# Minibinder mutants against an EAL domain-containing protein

The target is an EAL domain-containing protein from Alphaproteobacteria.

Target sequence: MTACESCRDGTAFDLPFSMAFQPIVDVRTSAVFGYEALVRGTDGAGAATVMAGINTQNRYAFDQNCRVKAIELAASLLPEASTAKLSINFMPNAVYEPRACIRLTLKTAERVGFPLNRILFEFTENERIDTDHLLNILKTYRSIGFKTAIDDFGAGHAGLTLLAKFQPDIVKLDMELVRGIDQDRAKRIVLRHTLAMLTEFGILPLCEGVETKEELDVLKDMGVPYIQGYLLARPAFERFDQPDLALLS

Starting binder sequence: MSKNGVTKLPDPERPGKYTVEFEGVEDEEDLEFLRLLKKIFKKKQGEPEPMTEEEIEELVEFLMLVAN

The predicted pose of the binder on its target:
């Protein structure tokens, strides 16, 4: 048996797309931590438009070409002195054999000179996945030198079970938890205890969807180190914009 | 079962570190990729944080998968 038959079907992908980039801010240093790559049509159309063309027949090629495009754009457009991380969303169900399927990604990073430890792979917890398969992906990526993040960390038992088996570098807390947190005691209680758990694991929290100064101030007071949201910057098509760091003062 | 060989060896030039050798790989693109993985393995061991034994074993298994 060869390693991965689906990885050998090729990476040709005809649907045109590109990336927008949204800053992730390090509150502790008042600086950019990195940028999340977000899929767009080549004319700037939103992710939903691109995703409408994705199916089981092309999702592997799409996932691979998203990684390639994000890395190429980051290497081309970020300043040479930049240390910013590049956050790339991946679909665990599109990764059939992680060791074989990562070949194009590694070749691309080597070709353009982008350090592997500046690449952060994000995935969503709420997909149904075989836990052993997911652990294999995450351990492989860590062994190579990639960073990992759980996106949309939820209240499901599966998320807590995963954390017991594998500790990612970052957990992204959904904007629904963040929205209106300055006026919602229940959300503050949930966040406080989530942060305490993540700290004990050595996992760094990232709060997304920050839209108001009042939300930001609560997150700062609670010790959240990484934030992302329209308050600081919107995703920018094929650009790595500076966020509004004055708001962190 | 026939498979190509990947051997973890002490690195003669870096005490306490490892190198890998591979043999029996016929596909030139696979050979180029294995050389890239060998470079990654060497570089990762030169980083300030030491690799755990589990991480070393996982990378060796990765090389074995590519070699087959």
């Amino acid at each position: 048996m060869t390693a991965c038959e689906s990885c050998r079907d090729g990476t040709a992908f005809d649907l045109p797309f590109s990336m927008a980039f949204q800053p992730i801010v390090d509150v502790r240093t008042s600086a950019v931590f990195g940028y999340e790559a977000l899929v767009r049509g080549t004319d700037g159309a939103g992710a939903a438009t691109v995703m409408a063309g994705i199916n089981t027949q092309n999702r592997y090629a799409f996932d691979q070409n998203c990684r390639v495009k994000a890395i190429e754009l980051a290497a081309s457009l970020l300043p040479e002195a930049s240390t910013a991380k590049l956050s790339i969303n991946f679909m665990p169900n599109a990764v059939y054999e992680p060791r074989a399927c990562i070949r194009l990604t590694l070749k691309t990073a080597e070709r353009v000179g982008f350090p592997l430890n500046r690449i952060l792979f994000e995935f969503t917890e709420n997909e149904r996945i075989d836990t052993d398969h997911l652990l294999n992906i995450l351990k492989t990526y860590r062994s190579i030198g990639f960073k990992t993040a759980i996106d949309d960390f939820g209240a499901g038992h599966a998320g807590l079970t995963l954390l017991a088996k594998f500790q990612p570098d970052i957990v992204k807390l959904d904007m629904e938890l963040v929205r209106g947190i300055d006026q919602d005691r229940a959300k503050r209680i949930v966040l406080r205890h989530t942060l305490a758990m993540l700290t004990e694991f050595g996992i760094l929290p990232l709060c997304e969807g920050v839209e108001t100064k009042e939300e930001l101030d609560v997150l700062k007071d609670m010790g959240v180190p990484y934030i992302q949201g329209y308050l600081l910057a919107r995703p920018a098509f094929e650009r790595f914009d500076q966020p509004d760091l004055a708001l962190l003062s | 079962m026939s498979k190509n060989g990947v051997t973890k060896l002490p690195d003669p030039e870096r005490p306490g570190k490892y190198t890998v050798e591979f043999e029996g790989v016929e596909d030139e693109e696979d050979l180029e990729f294995l050389r890239l993985l060998k470079k990654i393995f060497k570089k990762k061991q030169g980083e300030p944080e030491p690799m755990t034994e589990e991480e070393i074993e996982e990378l060796v298994e990765f090389l074995m998968l590519v070699a087959n």

All structures and binding effects described here are computed predictions rather than measurements.

1. Would E58K, in helix 2 of the binder, likely compromise its hold on the target? Result: Yes, the predicted hold weakens, and the starting design remains the current lead. The mutation turns a negative side chain into a positive one. Neither binder can be placed reliably on the target, so no particular contact accounts for the loss.

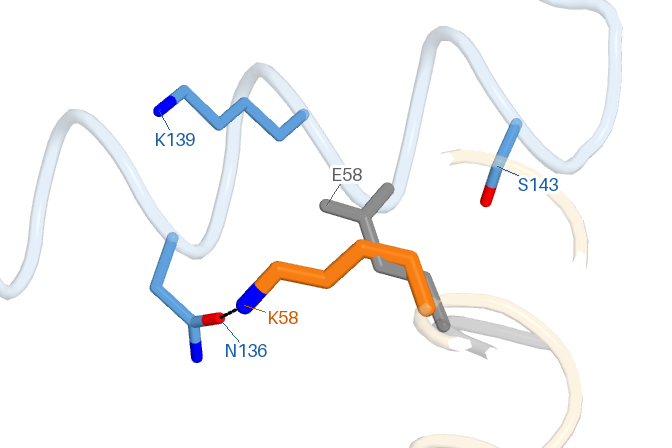
Binder mutation E58K with target N136, K139 and S143, showing the old side chain in gray, the new one in orange and target residues in blue. In every panel, a dashed line is a polar contact in that particular model; only those that persist from model to model count as bonds in the text.

2. Does K44F, in helix 1, leave the binder's affinity intact? Result: No, predicted affinity drops below that of the current lead. A flexible, positively charged lysine gives way to an aromatic ring with no charge. The binding arrangement is uncertain both before and after, which leaves the cause open.

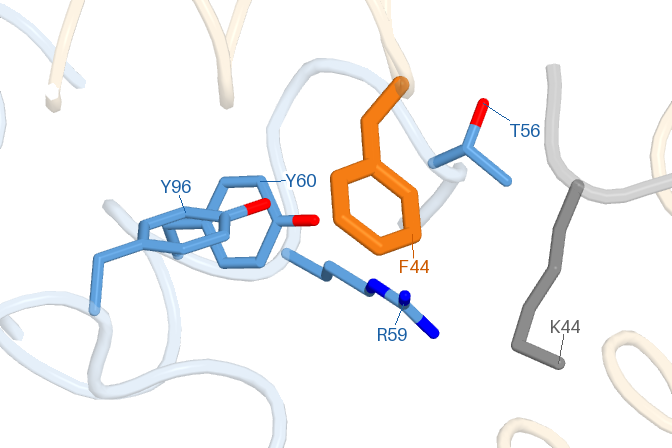
K44F with target T56, R59, Y60 and Y96, the earlier binder superimposed on the mutant's pose.

3. True or false: F33L, in helix 1, would cost the binder some of its binding. Result: False; predicted binding stays about the same. Whereas F33 has no dependable placement in the current lead, L33 rests against target R99 and R103, whose long side chains offer carbon surface to a nonpolar neighbor. These contacts bring no clear gain, and the mutation is not kept.

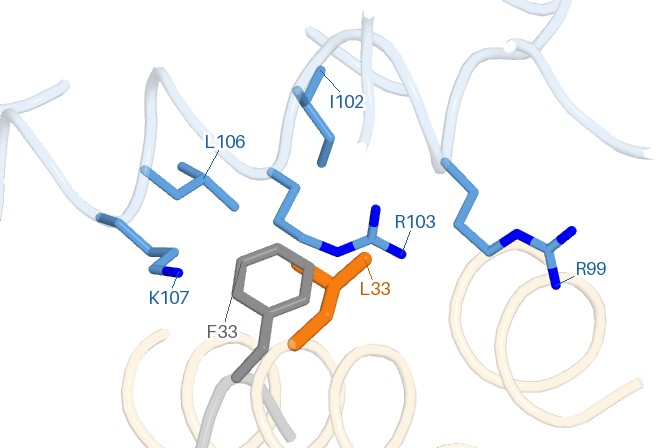
F33L with target R99, I102, R103, L106 and K107.

4. Would F33D, at the same helix 1 position, likely loosen the binder's hold? Result: Yes, the hold is predicted to be looser than the current lead's. The model gives D33 no trustworthy contacts. Since leucine is tolerated here and a short, charged aspartate is not, the position may need nonpolar bulk.

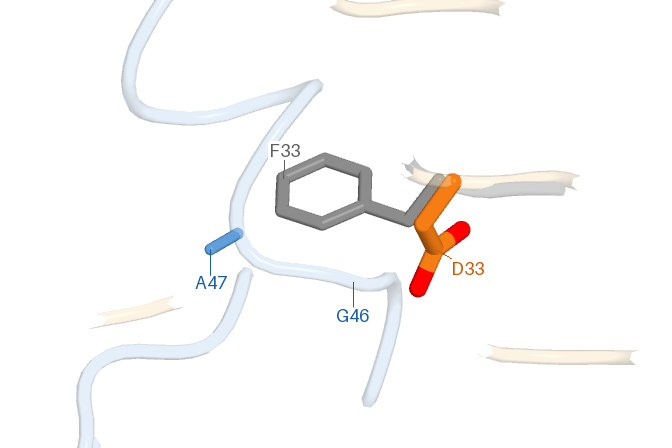
F33D with target G46 and A47, the earlier binder superimposed on the mutant's pose.

5. Does the binder keep its affinity with E29R in helix 1? Result: No, computed affinity falls. Arginine reverses the charge and lengthens the side chain, but without a settled binding position, an effect at the interface cannot be told from one within the binder.

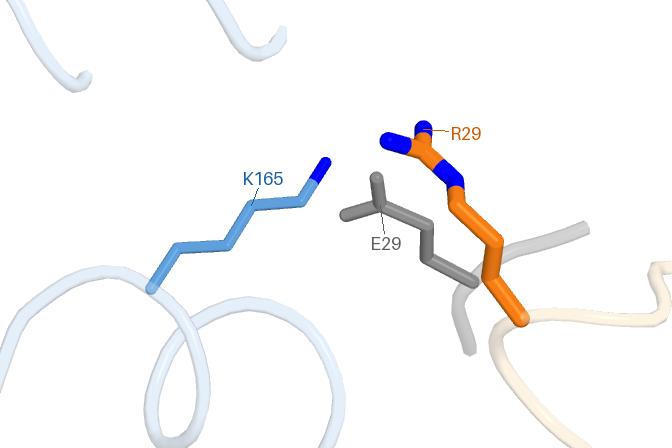
E29R with target K165, the earlier binder overlaid on the mutant's pose.

6. True or false: I40W, in helix 1, would cost the binder some binding. Result: True, binding is predicted to weaken. Both side chains are hydrophobic, but tryptophan's double ring is much larger than isoleucine. A poor fit is one possible reason, though the modelled complex is too uncertain to show it.

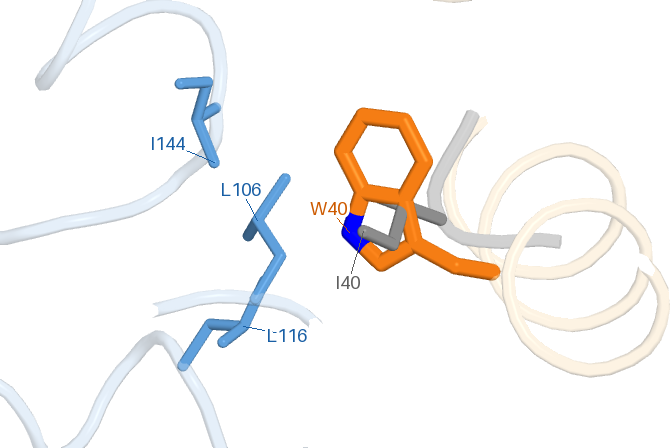
I40W with target L106, L116 and I144.

7. Would N4E, in a loop near the binder's N-terminus, likely compromise its hold? Result: Yes, the modelled hold suffers. A neutral amide becomes a longer, negatively charged side chain. Neither version has reliable target contacts that would explain the difference.

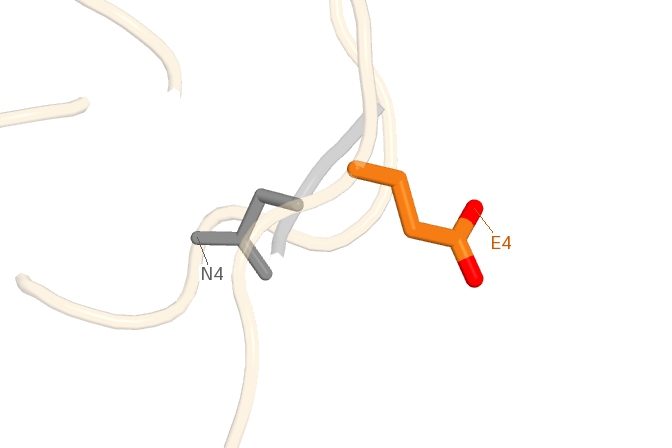
N4E, with no target residue near enough to be drawn.

8. Does K3F, in the same binder loop, leave affinity intact? Result: No, affinity is expected to drop. The mutation trades a charged residue that is comfortable in water for a ring that generally prefers burial. Whether that ring finds a partner is unclear, because the binder's place on the target is unresolved.

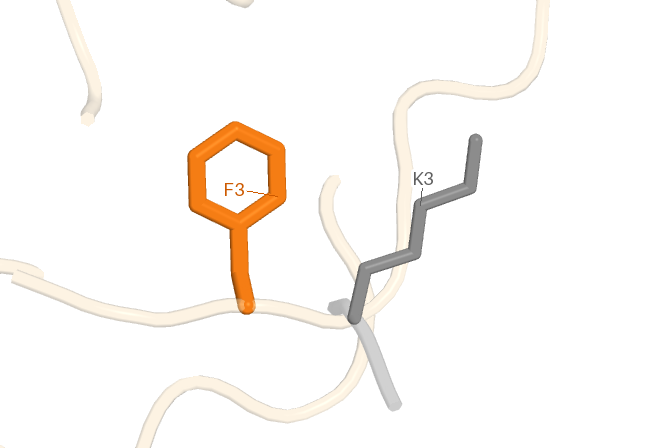
K3F, with the earlier binder overlaid on the mutant's pose and no target residue close enough to show.

9. True or false: K44L, in helix 1, would reduce the binder's binding to the target. Result: True, some predicted binding is lost. Leucine suits a helix well, but it lacks lysine's charged, hydrogen-bonding tip. No firm contacts emerge, although the losses with both leucine and phenylalanine suggest that nonpolar surface alone does not serve this position.

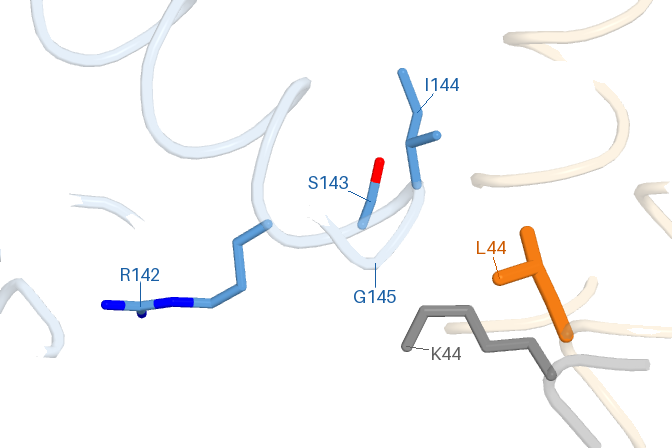
K44L with target R142, S143, I144 and G145.

10. Would D30W, in helix 1, likely weaken the binder's hold? Result: Yes, a weaker hold is predicted. The mutation removes a negative charge and adds a bulky ring at once. With neither binder docked convincingly, the two effects cannot be separated.

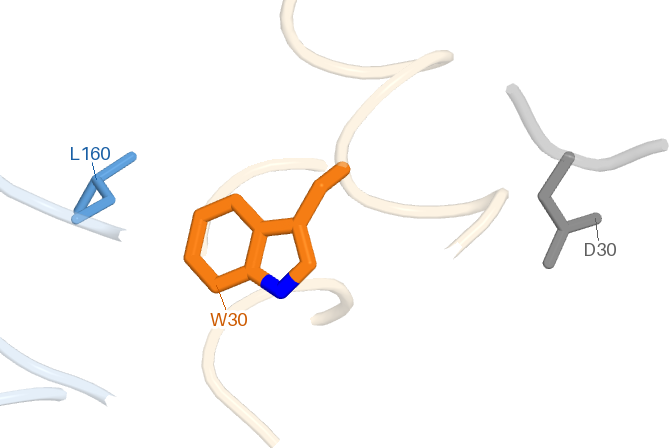
D30W with target L160, the earlier binder superimposed on the mutant's pose.

11. Does K44W, in helix 1, preserve the binder's affinity? Result: No, modelled affinity declines, and the binding arrangement is still in doubt. Tryptophan joins phenylalanine and leucine in faring worse than lysine. Their shapes differ, so the common problem may be the loss of a flexible, positively charged side chain.

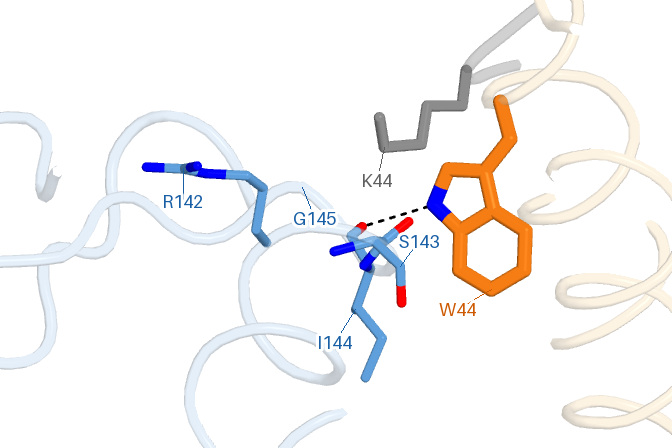
K44W with target R142, S143, I144 and G145.

12. True or false: E29P, early in helix 1, would cost the binder some binding. Result: True, predicted binding falls, and the starting design is still the current lead. Proline restricts the backbone and, like arginine at this position, removes a negative charge. Glutamate's charge may therefore be useful, but there are no dependable contacts to support that inference.

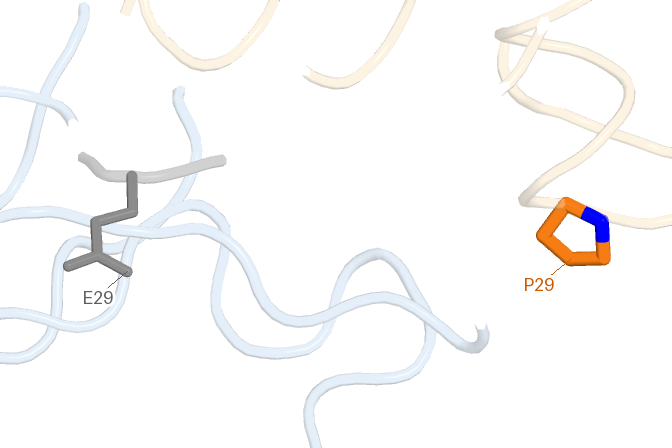
E29P, with the earlier binder overlaid on the mutant's pose and no target residue within drawing range.

13. Would K44R, in helix 1, likely compromise the binder's hold? Result: Unlikely; the hold is predicted to tighten greatly, and this mutant becomes the current lead. The binder, previously hard to place, now takes a defined position. R44 donates a hydrogen bond to the backbone of target R142 and lies against target I144 and G145, where a helix gives way to a loop. Arginine keeps lysine's positive charge but reaches farther and ends in a flat group with several hydrogen-bond donors. That plausibly suits the exposed carbonyl oxygens at a helix end better than lysine does, and much better than phenylalanine, leucine or tryptophan.

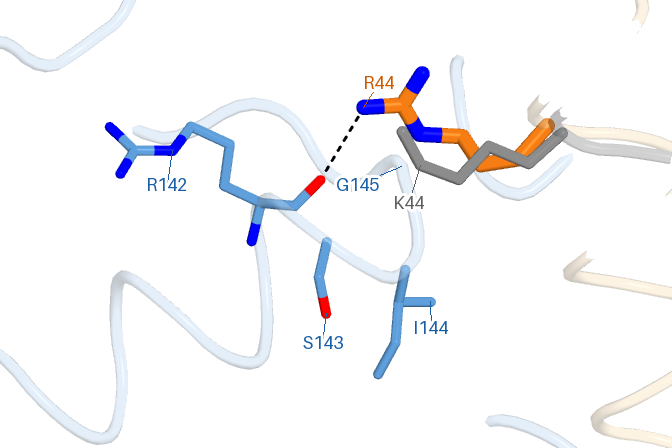
K44R with target R142, S143, I144 and G145.

14. Does F62Q, in helix 2 of the current lead, leave affinity intact? Result: No, predicted affinity drops sharply, and F62 stays. Its ring nestles against target R99, I102 and I144, whereas Q62 hydrogen-bonds to target T140 and touches T140 and S143. Elsewhere, binder V66 gains contact with target R99, and binder D30 loses a salt bridge to target R8. The likely lesson is that a new hydrogen bond does not make up for removing a large hydrophobic group from the target's isoleucines, though the lost salt bridge may contribute.

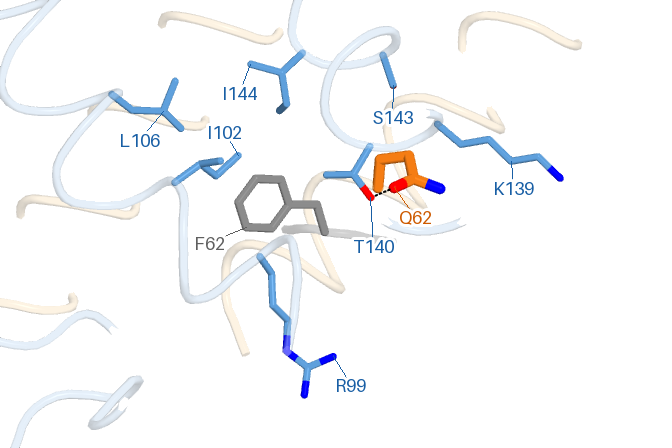
F62Q with target R99, I102, L106, K139, T140, S143 and I144.

15. True or false: F33Y, in helix 1, would cost the current lead some binding. Result: False; computed binding is about the same, and the mutation is not carried forward. Tyrosine sits against target R103 and L106 just as phenylalanine does, so its added hydroxyl appears to offer little. The salt bridge from binder D30 to target R8 disappears, as does the contact of binder R44 with target I144, which suggests that neither is essential.

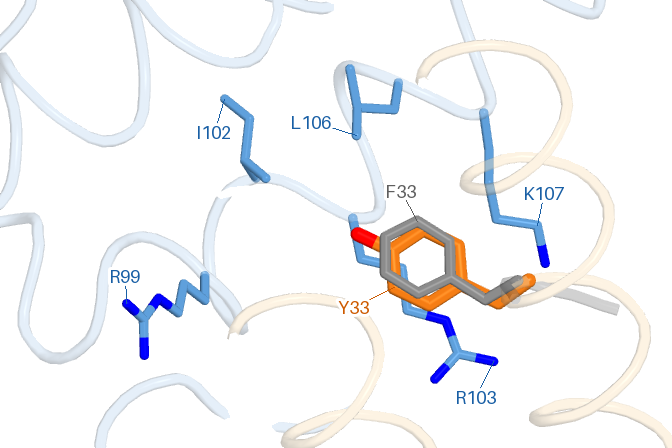
F33Y with target R99, I102, R103, L106 and K107.

16. Would E58K in helix 2, now made alongside K44R, likely compromise the binder's hold? Result: Unlikely; the predicted hold tightens, and the double mutant becomes the current lead. E58 forms a salt bridge with target R99 and touches target K139. K58 gives up that bridge, hydrogen-bonds to target N136 and lies along target K139, T140 and S143. Lysine's long chain may fit this helix well enough to outweigh the lost charge pair. The same mutation is unfavorable in mutant 1, so its benefit probably depends on the binder already being seated with R44.

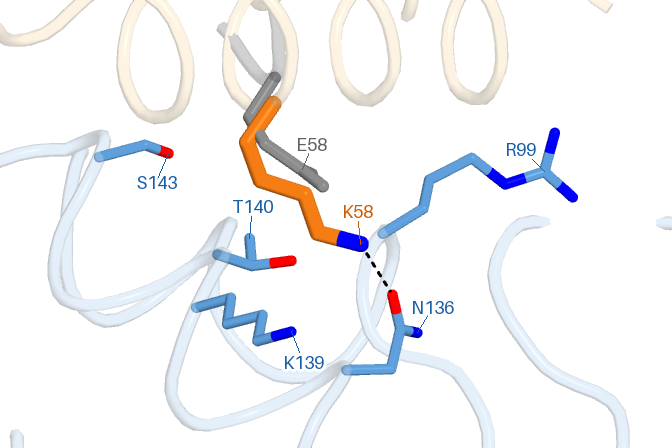
E58K with target R99, N136, K139, T140 and S143.

17. Does N68A, in the loop at the binder's C-terminus, leave affinity intact? Result: Yes, predicted affinity is essentially unchanged. N68 only grazes target R99, and the smaller A68 makes no consistent contact with the target. The position seems to contribute little, and the current lead keeps its asparagine.

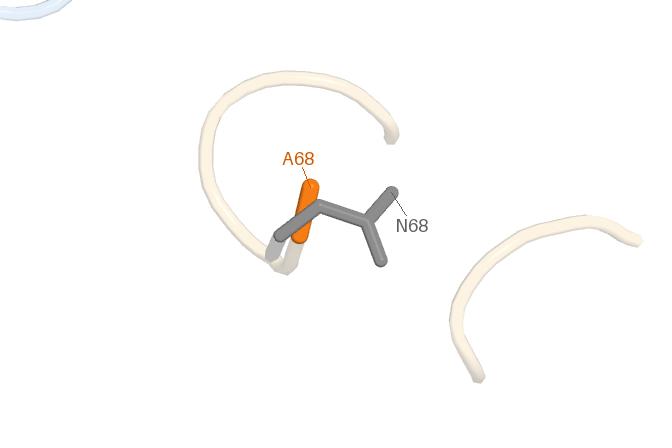
N68A, with no target residue near enough to appear.

The best design overall is mutant 16, which carries K44R and E58K. It is predicted to bind far better than the starting design, and its interface is modelled with confidence.

Final binder sequence: MSKNGVTKLPDPERPGKYTVEFEGVEDEEDLEFLRLLKKIFKKRQGEPEPMTEEEIEKLVEFLMLVAN

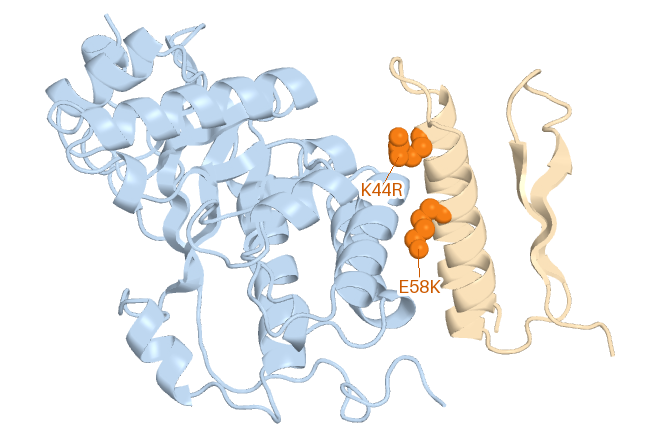
The whole final complex, with the target in pale blue, the binder in pale orange and the side chains changed by K44R and E58K as orange spheres.

Against this target, the predictions favor a binder that lays two helices across a mostly helical site, where hydrophobic residues sit among largely positive neighbors. The clearest preferences are at binder positions 44 and 62. Arginine at 44 reaches the backbone of target R142 and S143 in the final model, and phenylalanine at 62 covers target P98, R99, I102, T140 and I144. With R44 present, lysine is favored over glutamate at binder position 58, where it reaches target N136.

Nonpolar side chains supply much of the remaining modelled interface. Binder F33 meets target R103 and L106, with leucine or tyrosine doing about as well where each is tried, and binder I40 meets target L106, L116 and I144. Binder L36, L59, L65 and V66 add further packing, though no mutant tests them. In the final model, binder D30, K39 and E54 form salt bridges with target R103, E110 and K139, respectively, but the separate value of these pairs is not established.

The predictions argue against hydrophobic replacements at binder position 44 and, strongly, against glutamine at 62. They also disfavor F33D, I40W, D30W, E29R, E29P, K3F and N4E, although those comparisons involve binders whose placement is uncertain. Adding bulk or a hydrogen bond does not reliably improve predicted binding, and the value of a mutation can depend on what the rest of the binder already provides.